# Changing a minibinder against bacterial 5-oxoprolinase subunit A

Target, bacterial 5-oxoprolinase subunit A: MNDVASPSRTIDLNADLGEGVGDDAAMLALVTSANIACGFHAGTPTLLHRTCRNAVEADVRIGAQVSYPDLPGFGRRFMDVTHDDLVADVLYQVGALRALAESVGGTVEYVKPHGALYNTIVHHTAQARAVVDAVAAAGLPLMCLPGSEAQRLARDAGLPVILEAFADRGYTPQGTLVPRSEPGALLTDPSRVAERVVRLAQSGQIVAVDGTVLDVAADSVCLHGDTPGAVEHARHVRAALAGADVVVRAR

Starting binder: MLVLSIIEKDDGTAIIALLDDDGELYPFKGDLKDPETKKELDKVRKKYLKMTPEEGEEAMDLYLFNYKKIKEKLKKESSEELYKKIKKKVDKL

Structure prediction before any mutation:
Amino acid sequence: MNDVASPSRTIDLNADLGEGVGDDAAMLALVTSANIACGFHAGTPTLLHRTCRNAVEADVRIGAQVSYPDLPGFGRRFMDVTHDDLVADVLYQVGALRALAESVGGTVEYVKPHGALYNTIVHHTAQARAVVDAVAAAGLPLMCLPGSEAQRLARDAGLPVILEAFADRGYTPQGTLVPRSEPGALLTDPSRVAERVVRLAQSGQIVAVDGTVLDVAADSVCLHGDTPGAVEHARHVRAALAGADVVVRAR
Amino acid sequence: MLVLSIIEKDDGTAIIALLDDDGELYPFKGDLKDPETKKELDKVRKKYLKMTPEEGEEAMDLYLFNYKKIKEKLKKESSEELYKKIKKKVDKL
Repeated sequence: MNDVASPSRTIDLNADLGEGVGDDAAMLALVTSANIACGFHAGTPTLLHRTCRNAVEADVRIGAQVSYPDLPGFGRRFMDVTHDDLVADVLYQVGALRALAESVGGTVEYVKPHGALYNTIVHHTAQARAVVDAVAAAGLPLMCLPGSEAQRLARDAGLPVILEAFADRGYTPQGTLVPRSEPGALLTDPSRVAERVVRLAQSGQIVAVDGTVLDVAADSVCLHGDTPGAVEHARHVRAALAGADVVVRAR
Repeated sequence: MLVLSIIEKDDGTAIIALLDDDGELYPFKGDLKDPETKKELDKVRKKYLKMTPEEGEEAMDLYLFNYKKIKEKLKKESSEELYKKIKKKVDKL
């Protein structure tokens, strides 16, 4: 302990779980944070209870994946909700998942909004404020996109944030994500996904689709479970990070 | 026609970003206390609530991708000019 080397670069890996899709068990072996659904976009209480238990057994950090109340739309549709309704909806979802996690010896350690809500709070100041207010009241850090209104408002409120980037999405030269309907939106080669994550962890850089080098502050990298080959991507990422002496752990 | 976002401002106005079938962006600014603005928003909301998950996801992708263009249109055109263009398109629905 006398010569504790400065920590190598560290990065968290996160994935969406408890949604009734994909291979949650395989992903839990590979990620360090689990964004567990809270029942507003996906998940039944029994599924979420089991998902919390499995995350605890795998020593994976649990985050509440809060959403608009939109089961039919899988939380992917913008909803014009009031400030007070959104605050209550977020707190309700955190509380529900927290009860399940605590019943199996775990705890909820952060909040990551899902789908349309996550994207809305990038620019929608009023809803971003409601989310920040709710998450601050819950006493948890907020996972959000770098440069978002959510980040700005969280910082102004003294709320800790976890900054997120995406392992398998194309970035534009402007730092936005390529729309999924456009060419280059998804990185499908596991080696390219792994290169992306290693470069991000080592240098804070992402290469955009036109070759532009972007500086991206990120504490956590998302591995989408709904992408074909998501588990294979995660395996390549873990192997590449280990080979680059990057420590993979919750941040 | 896709509703990309509804952004309420502190001054009681709202910005609605619409993407039409031709890929044109129409930021709409209106006073939420005005009954005519409310009627137009309710028409747009009814269409938005019928979206599939895939359509909703695409709308959010396009909003984030085009946000800079939306802001630039808001700076270059008066709210009345933007409203007239949007109303002309909405009336065709």

All structures and outcomes here were computed, and none has been tested in the laboratory.

## Step 1: Positions 51 and 58

The binder's methionine 51 was changed to arginine and glutamate 58 to aspartate. Met51, in a loop, had hydrogen-bonded through its backbone to target Arg77, while Glu58, in the second helix, only grazed target Ser181.

Predicted affinity decreased sharply, with no reliable binding pose, so the starting design remained the baseline. An arginine beside Arg77 may have brought charge repulsion, though the shorter acid at 58 could also have contributed.

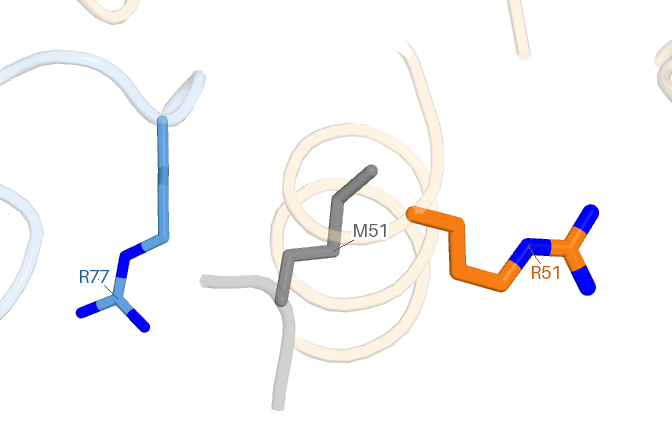
Methionine 51 to arginine near target Arg77, overlaid on the baseline pose, with the old side chain gray, the new one orange and target residues blue. Each close-up shows one of several predicted models, with close polar atoms joined by dashes; the text goes by what most predictions agree on, which may be fewer bonds.

## Step 2: Positions 9 and 19

Lysine 9, in a binder loop, became proline, and leucine 19, in the second strand, became glutamate. Neither had made lasting contact with the target.

The modelled interaction got stronger, and both changes entered the baseline. The new residues also stayed off the target, but binder Asp10 gained a salt bridge to target Arg129, while binder Ile6 stopped packing against target Asp80. Proline restricts the backbone and may have positioned its neighbor Asp10, although its effect could not be separated from that of Glu19.

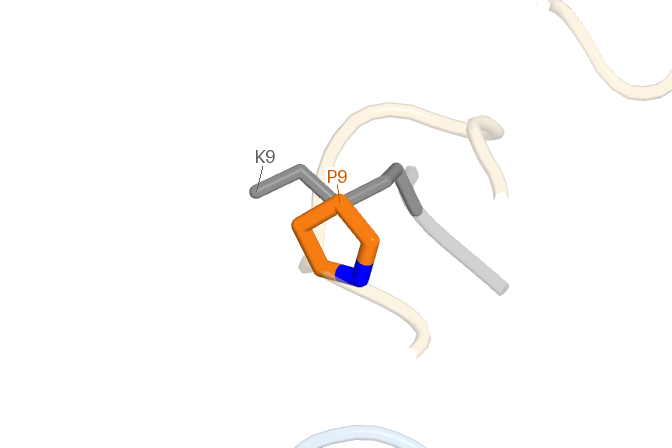
Lysine 9 to proline, with no target residue near enough to show.

## Step 3: Positions 50 and 53

This step changed lysine 50 to leucine and proline 53 to lysine. Lys50, in the binder's first helix, had brushed target Arg77, and Pro53, in the second, had rested against target Gly73.

By the model, this variant was much less likely to bind. It had no dependable pose and was dropped. A long, positive lysine plausibly fitted poorly where compact proline had sat, close to target Arg76 and Arg77.

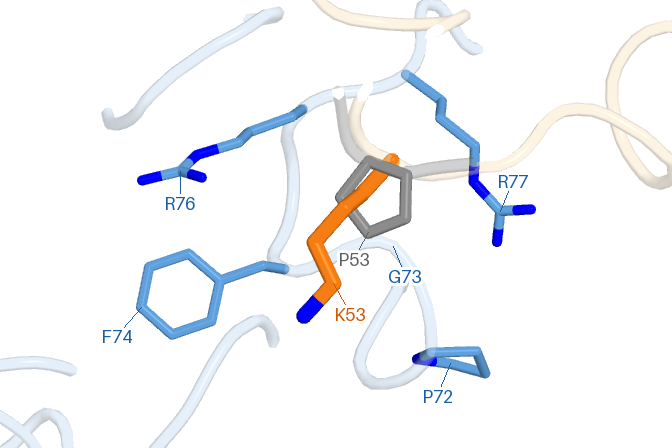
Proline 53 to lysine near target Pro72, Gly73, Phe74, Arg76 and Arg77.

## Step 4: Positions 8 and 61

Binder glutamate 8 became lysine, and aspartate 61 became glycine. Glu8, in a loop, had touched target His124 and lain near the like-charged Asp80. Asp61, in the second helix, had packed against target Pro179 and Arg180, forming a salt bridge with that arginine and a hydrogen bond to its backbone.

The baseline stayed, as predicted affinity fell steeply and no trustworthy pose emerged. Glycine cannot supply Asp61's side-chain bonds and tends to destabilize helices, which may have masked any benefit from reversing the charge at 8.

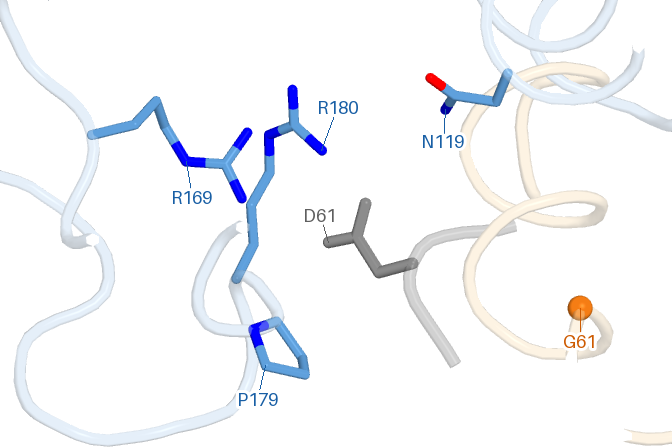
Aspartate 61 to glycine, overlaid on the baseline pose, near target Asn119, Arg169, Pro179 and Arg180.

## Step 5: Positions 45 and 61

Arginine 45, in the binder's first helix, was changed to serine, and aspartate 61 to asparagine. Arg45 had formed a salt bridge with target Asp80, and Asp61 with target Arg180.

The modelled interaction got much weaker, leaving the pose uncertain and the baseline unchanged. Asparagine keeps roughly the shape of aspartate without its charge, and serine is short and neutral. Giving up both charge pairings was the likely cause.

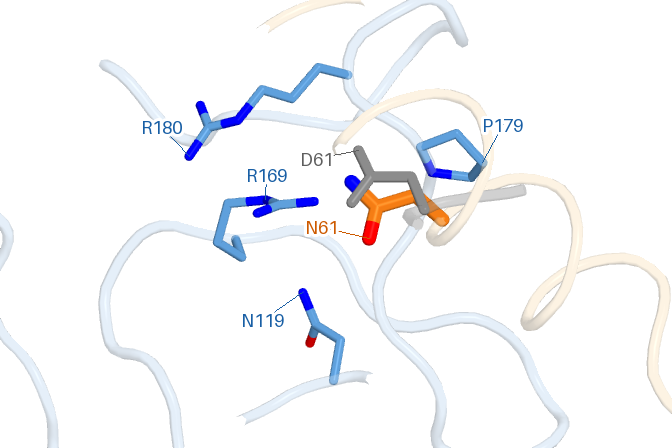
Aspartate 61 to asparagine near target Asn119, Arg169, Pro179 and Arg180.

## Step 6: Positions 8 and 56

The binder's glutamate 8, beside target Asp80 and His124, became alanine. Glycine 56, in the second helix and just within reach of target Arg76 and Arg77, became lysine.

Predicted affinity decreased greatly, and the variant, lacking a credible pose, was set aside. Alanine should have relieved repulsion from Asp80, but lysine may have crowded the target's arginines and been repelled by them.

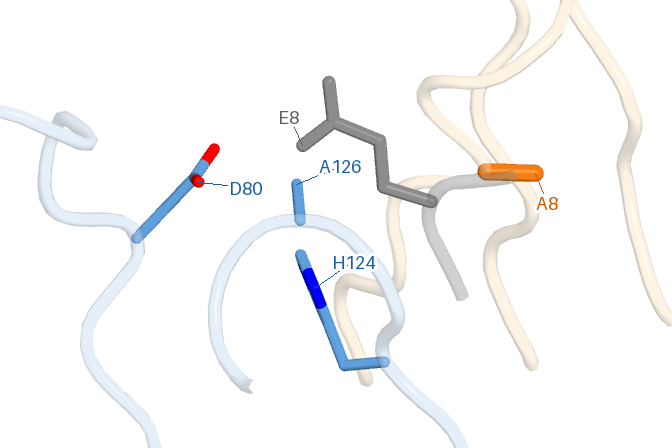
Glutamate 8 to alanine, overlaid on the baseline pose, near target Asp80, His124 and Ala126.

## Step 7: Positions 58 and 64

In the binder's second helix, glutamate 58 was changed to leucine and leucine 64 to alanine. Glu58 had scarcely met target Ser181, whereas Leu64 had packed against target Asn119 and Val122.

The model made binding far less likely and settled on no pose, so neither change was kept. Alanine probably left a gap where leucine had covered the nonpolar Val122, though losing the charge at 58 may also have mattered.

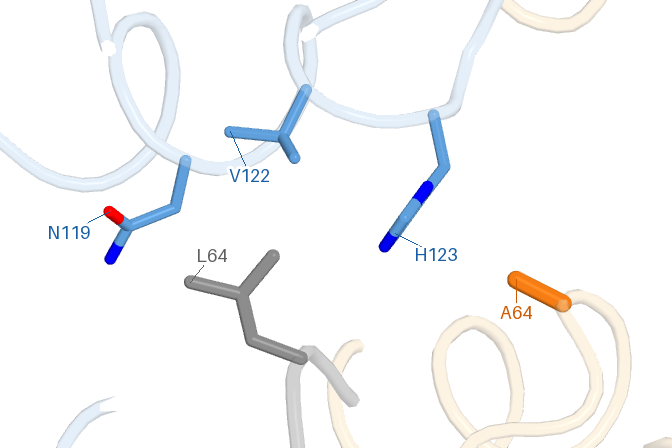
Leucine 64 to alanine, overlaid on the baseline pose, near target Asn119, Val122 and His123.

## Step 8: Positions 63 and 64

Binder tyrosine 63 became arginine, and leucine 64 became asparagine. Tyr63 had lain against target His123, and Leu64 against Asn119 and Val122 of the same target helix.

A large drop in predicted affinity left the baseline in place. No pose was reliable, but trading a ring and a hydrocarbon side chain for polar groups probably spoiled the packing along this helix.

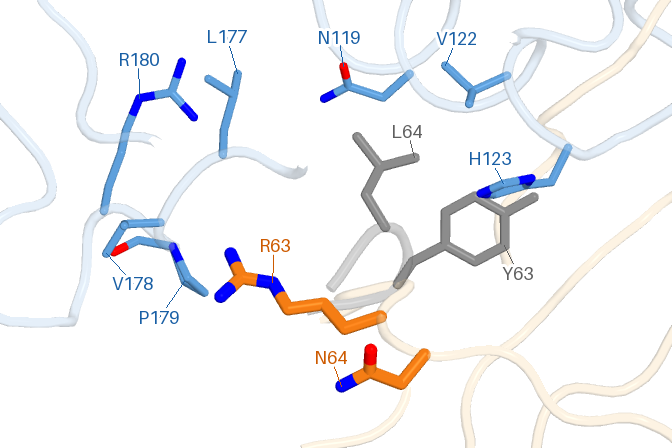
Tyrosine 63 to arginine and leucine 64 to asparagine, overlaid on the baseline pose, near target Asn119, Val122, His123 and Pro179.

## Step 9: Positions 62 and 64

Leucine 62 was changed to phenylalanine and leucine 64 to glutamate. These residues of the binder's second helix had touched target Pro179 and the target's Asn119 and Val122, respectively.

The modelled interaction got weaker, and the baseline was retained. Phe62 made no consistent target contact. Glu64 hydrogen-bonded to target His123 and touched target Thr176, while binder Ile6 picked up target His124. These gains apparently did not repay the lost leucine packing.

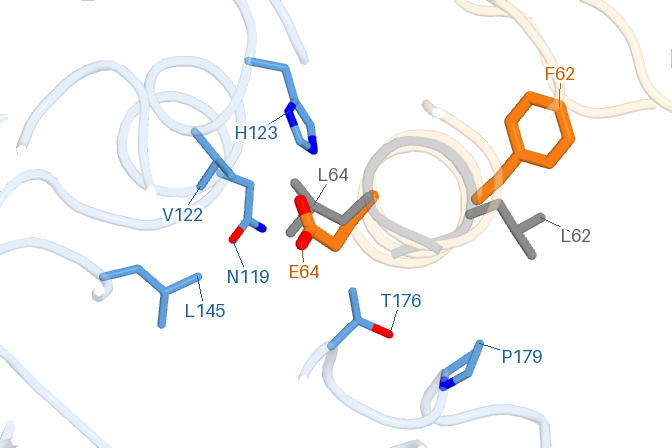
Leucine 64 to glutamate and leucine 62 to phenylalanine near target Asn119, Val122, His123, Thr176 and Pro179.

## Step 10: Positions 56 and 65

The binder's glycine 56 and phenylalanine 65, both in the second helix, each became lysine. Gly56 had skimmed target Arg76 and Arg77, and Phe65 had packed against target Thr172 and Pro179.

This variant was far less likely to bind, by the model, and was discarded without a convincing pose. Aromatic rings stack well on proline, so losing the ring may have hurt, as may the added charge near the arginines.

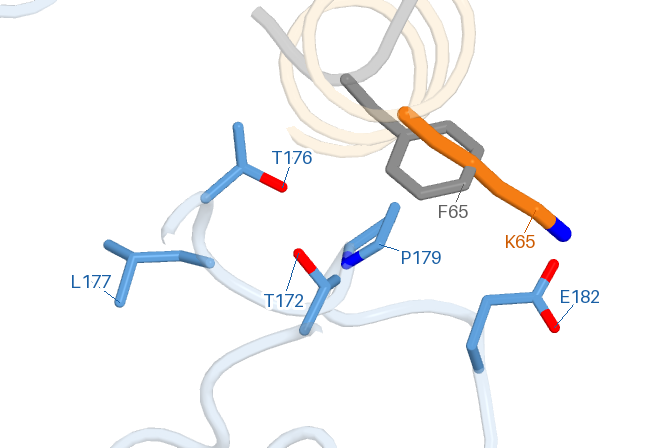
Phenylalanine 65 to lysine, overlaid on the baseline pose, near target Thr172, Thr176, Leu177, Pro179 and Glu182.

## Step 11: Positions 8 and 67

Binder glutamate 8, next to target Asp80 and His124, was changed to alanine. Tyrosine 67, which had leaned on target His123 from the second helix, was changed to lysine.

Predicted affinity decreased heavily, no pose was dependable, and the baseline stood. Removing the acid at 8 was evidently not enough in this pairing, perhaps because lysine could not replace the ring against His123.

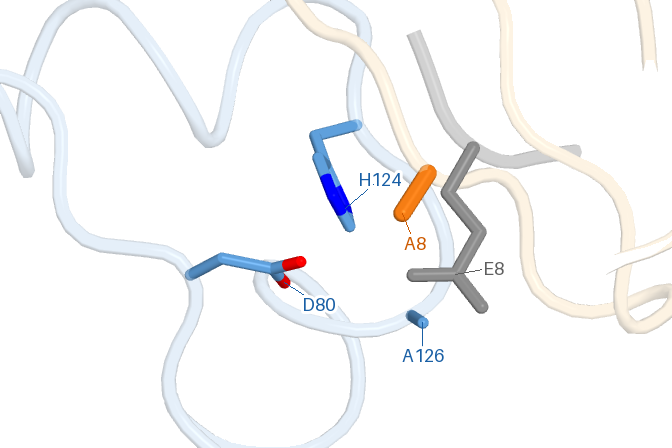
Glutamate 8 to alanine, overlaid on the baseline pose, beside target Asp80, His124 and Ala126.

## Step 12: Positions 63 and 67

Tyrosine 63 became phenylalanine, and tyrosine 67 became lysine. Both binder rings had packed against target His123.

With the modelled interaction much weaker and its pose unresolved, the changes were rejected. Phenylalanine removes only a hydroxyl, so suspicion fell on Lys67, shared with step 11, but the hydroxyl could have mattered too.

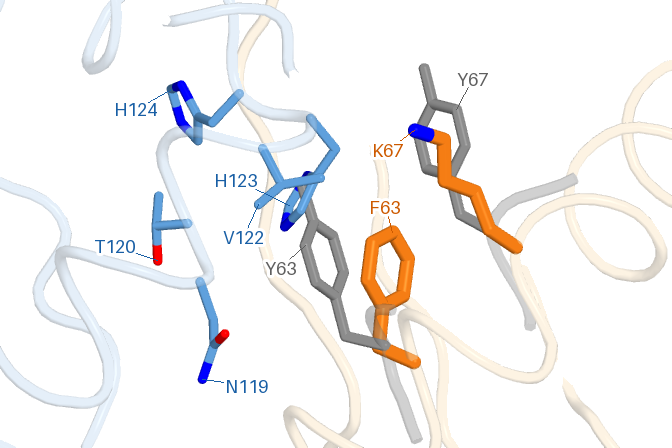
Tyrosine 63 to phenylalanine and tyrosine 67 to lysine near target Thr120, Val122, His123 and His124.

## Step 13: Positions 8 and 65

The binder's glutamate 8 was changed to arginine and phenylalanine 65 to tyrosine. Glu8 had sat by target Asp80 and His124, and Phe65 against target Thr172 and Pro179.

Predicted affinity increased greatly, and this variant became the baseline. Arg8 formed a salt bridge with Asp80 and packed against His124, while its backbone hydrogen-bonded to His124 and to the backbone of target Thr125 and Ala126. Tyr65 kept phenylalanine's contacts. Binder Ile6 regained target Asp80 and binder Asp10 touched Ala126, while binder Leu49 lost a hydrogen bond, and Met51 its packing, with target Arg77.

Turning repulsion into attraction at 8 was the likeliest explanation, although the changes were not tried separately. Lysine had offered a positive charge there in step 4, but alongside the loss of Asp61.

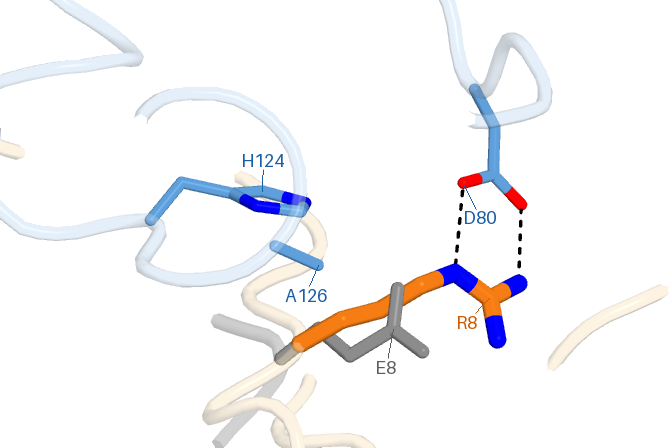
Glutamate 8 to arginine near target Asp80, His124 and Ala126.

## Step 14: Positions 8 and 60

Binder arginine 8 became glycine, and methionine 60 became tyrosine. Arg8 had linked target Asp80 with the stretch from His124 to Ala126. Met60, in the second helix, had nestled against target Ala116, Asn119 and Thr120.

The modelled interaction got far weaker, so the baseline held. Gly8 made only a backbone hydrogen bond to Asp80. Tyr60 kept Ala116 and Asn119 and reached target Arg76 and Gly115, but left Thr120.

Binder Tyr48 and Leu49 gained hydrogen bonds to target Phe78 and Arg77, respectively. However, binder Asp10 lost packing with target Thr125, Arg45 lost packing with Asp80, and Tyr63 lost a hydrogen bond to Thr120. The missing salt bridge and the bulkier ring may both have unsettled the fit.

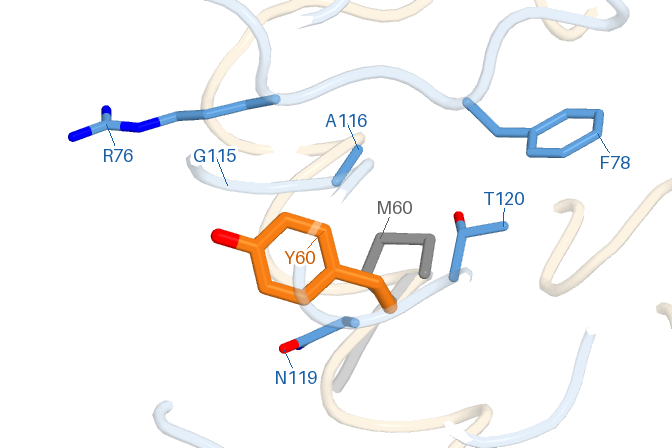
Methionine 60 to tyrosine near target Arg76, Gly115, Ala116, Asn119 and Thr120.

## Step 15: Positions 63 and 67

Binder tyrosine 63 was changed to glutamate and tyrosine 67 to phenylalanine. Tyr63 had packed against target Thr120 and His123 and hydrogen-bonded to the target backbone at Thr120, His123 and His124. Tyr67 had rested on His123.

By the model, binding became much less likely, with no reliable pose, and neither change was carried forward. Position 67 stayed aromatic, which pointed tentatively to the loss of Tyr63's ring and hydroxyl.

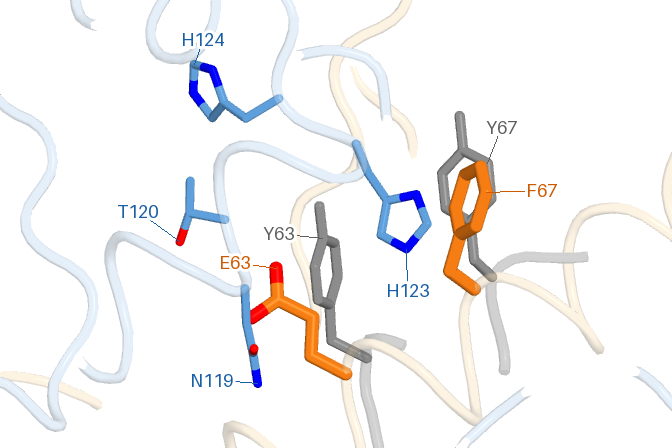
Tyrosine 63 to glutamate and tyrosine 67 to phenylalanine near target Asn119, Thr120, His123 and His124.

## What this target wants from a binder

The best design came from step 13, carrying glutamate 8 to arginine, lysine 9 to proline, leucine 19 to glutamate and phenylalanine 65 to tyrosine. Its predicted affinity was far above that of the start, and its interface was modelled with confidence.

Final binder: MLVLSIIRPDDGTAIIALEDDDGELYPFKGDLKDPETKKELDKVRKKYLKMTPEEGEEAMDLYLYNYKKIKEKLKKESSEELYKKIKKKVDKL

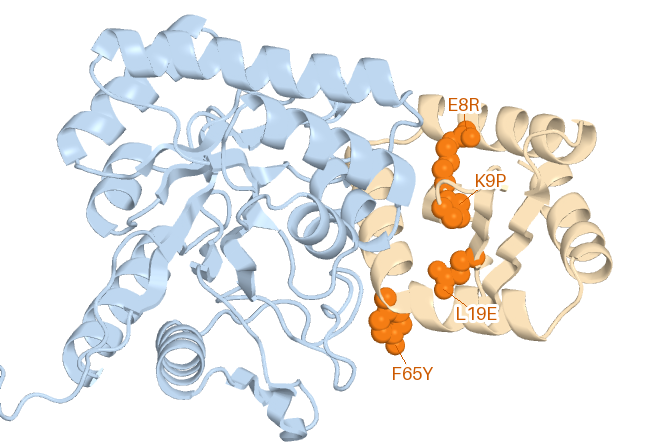
The final complex, with the target pale blue, the binder pale orange and the side chains that differ from the start as orange spheres.

Because changes came in pairs, individual preferences remained inferences. The predictions favored complementary charges: binder Arg8 and Arg45 facing target Asp80, and binder Asp61 facing target Arg180. Binder Glu57, never varied, also paired with target Arg76 and Arg180.

Along the binder's second helix, they favored flexible, nonpolar Met60 against target Ala116, Asn119 and Thr120, and Leu64 against target Val122. Leu62 and a ring at 65 suited target Pro179, and tyrosines at 63 and 67 suited target His123.

The predictions argued against positive side chains at binder positions 51, 53 and 56, near the target's Arg76 and Arg77. They also disfavored removing the charge at 61, making 64 small or polar, and replacing the rings at 63, 65 or 67 with charged side chains.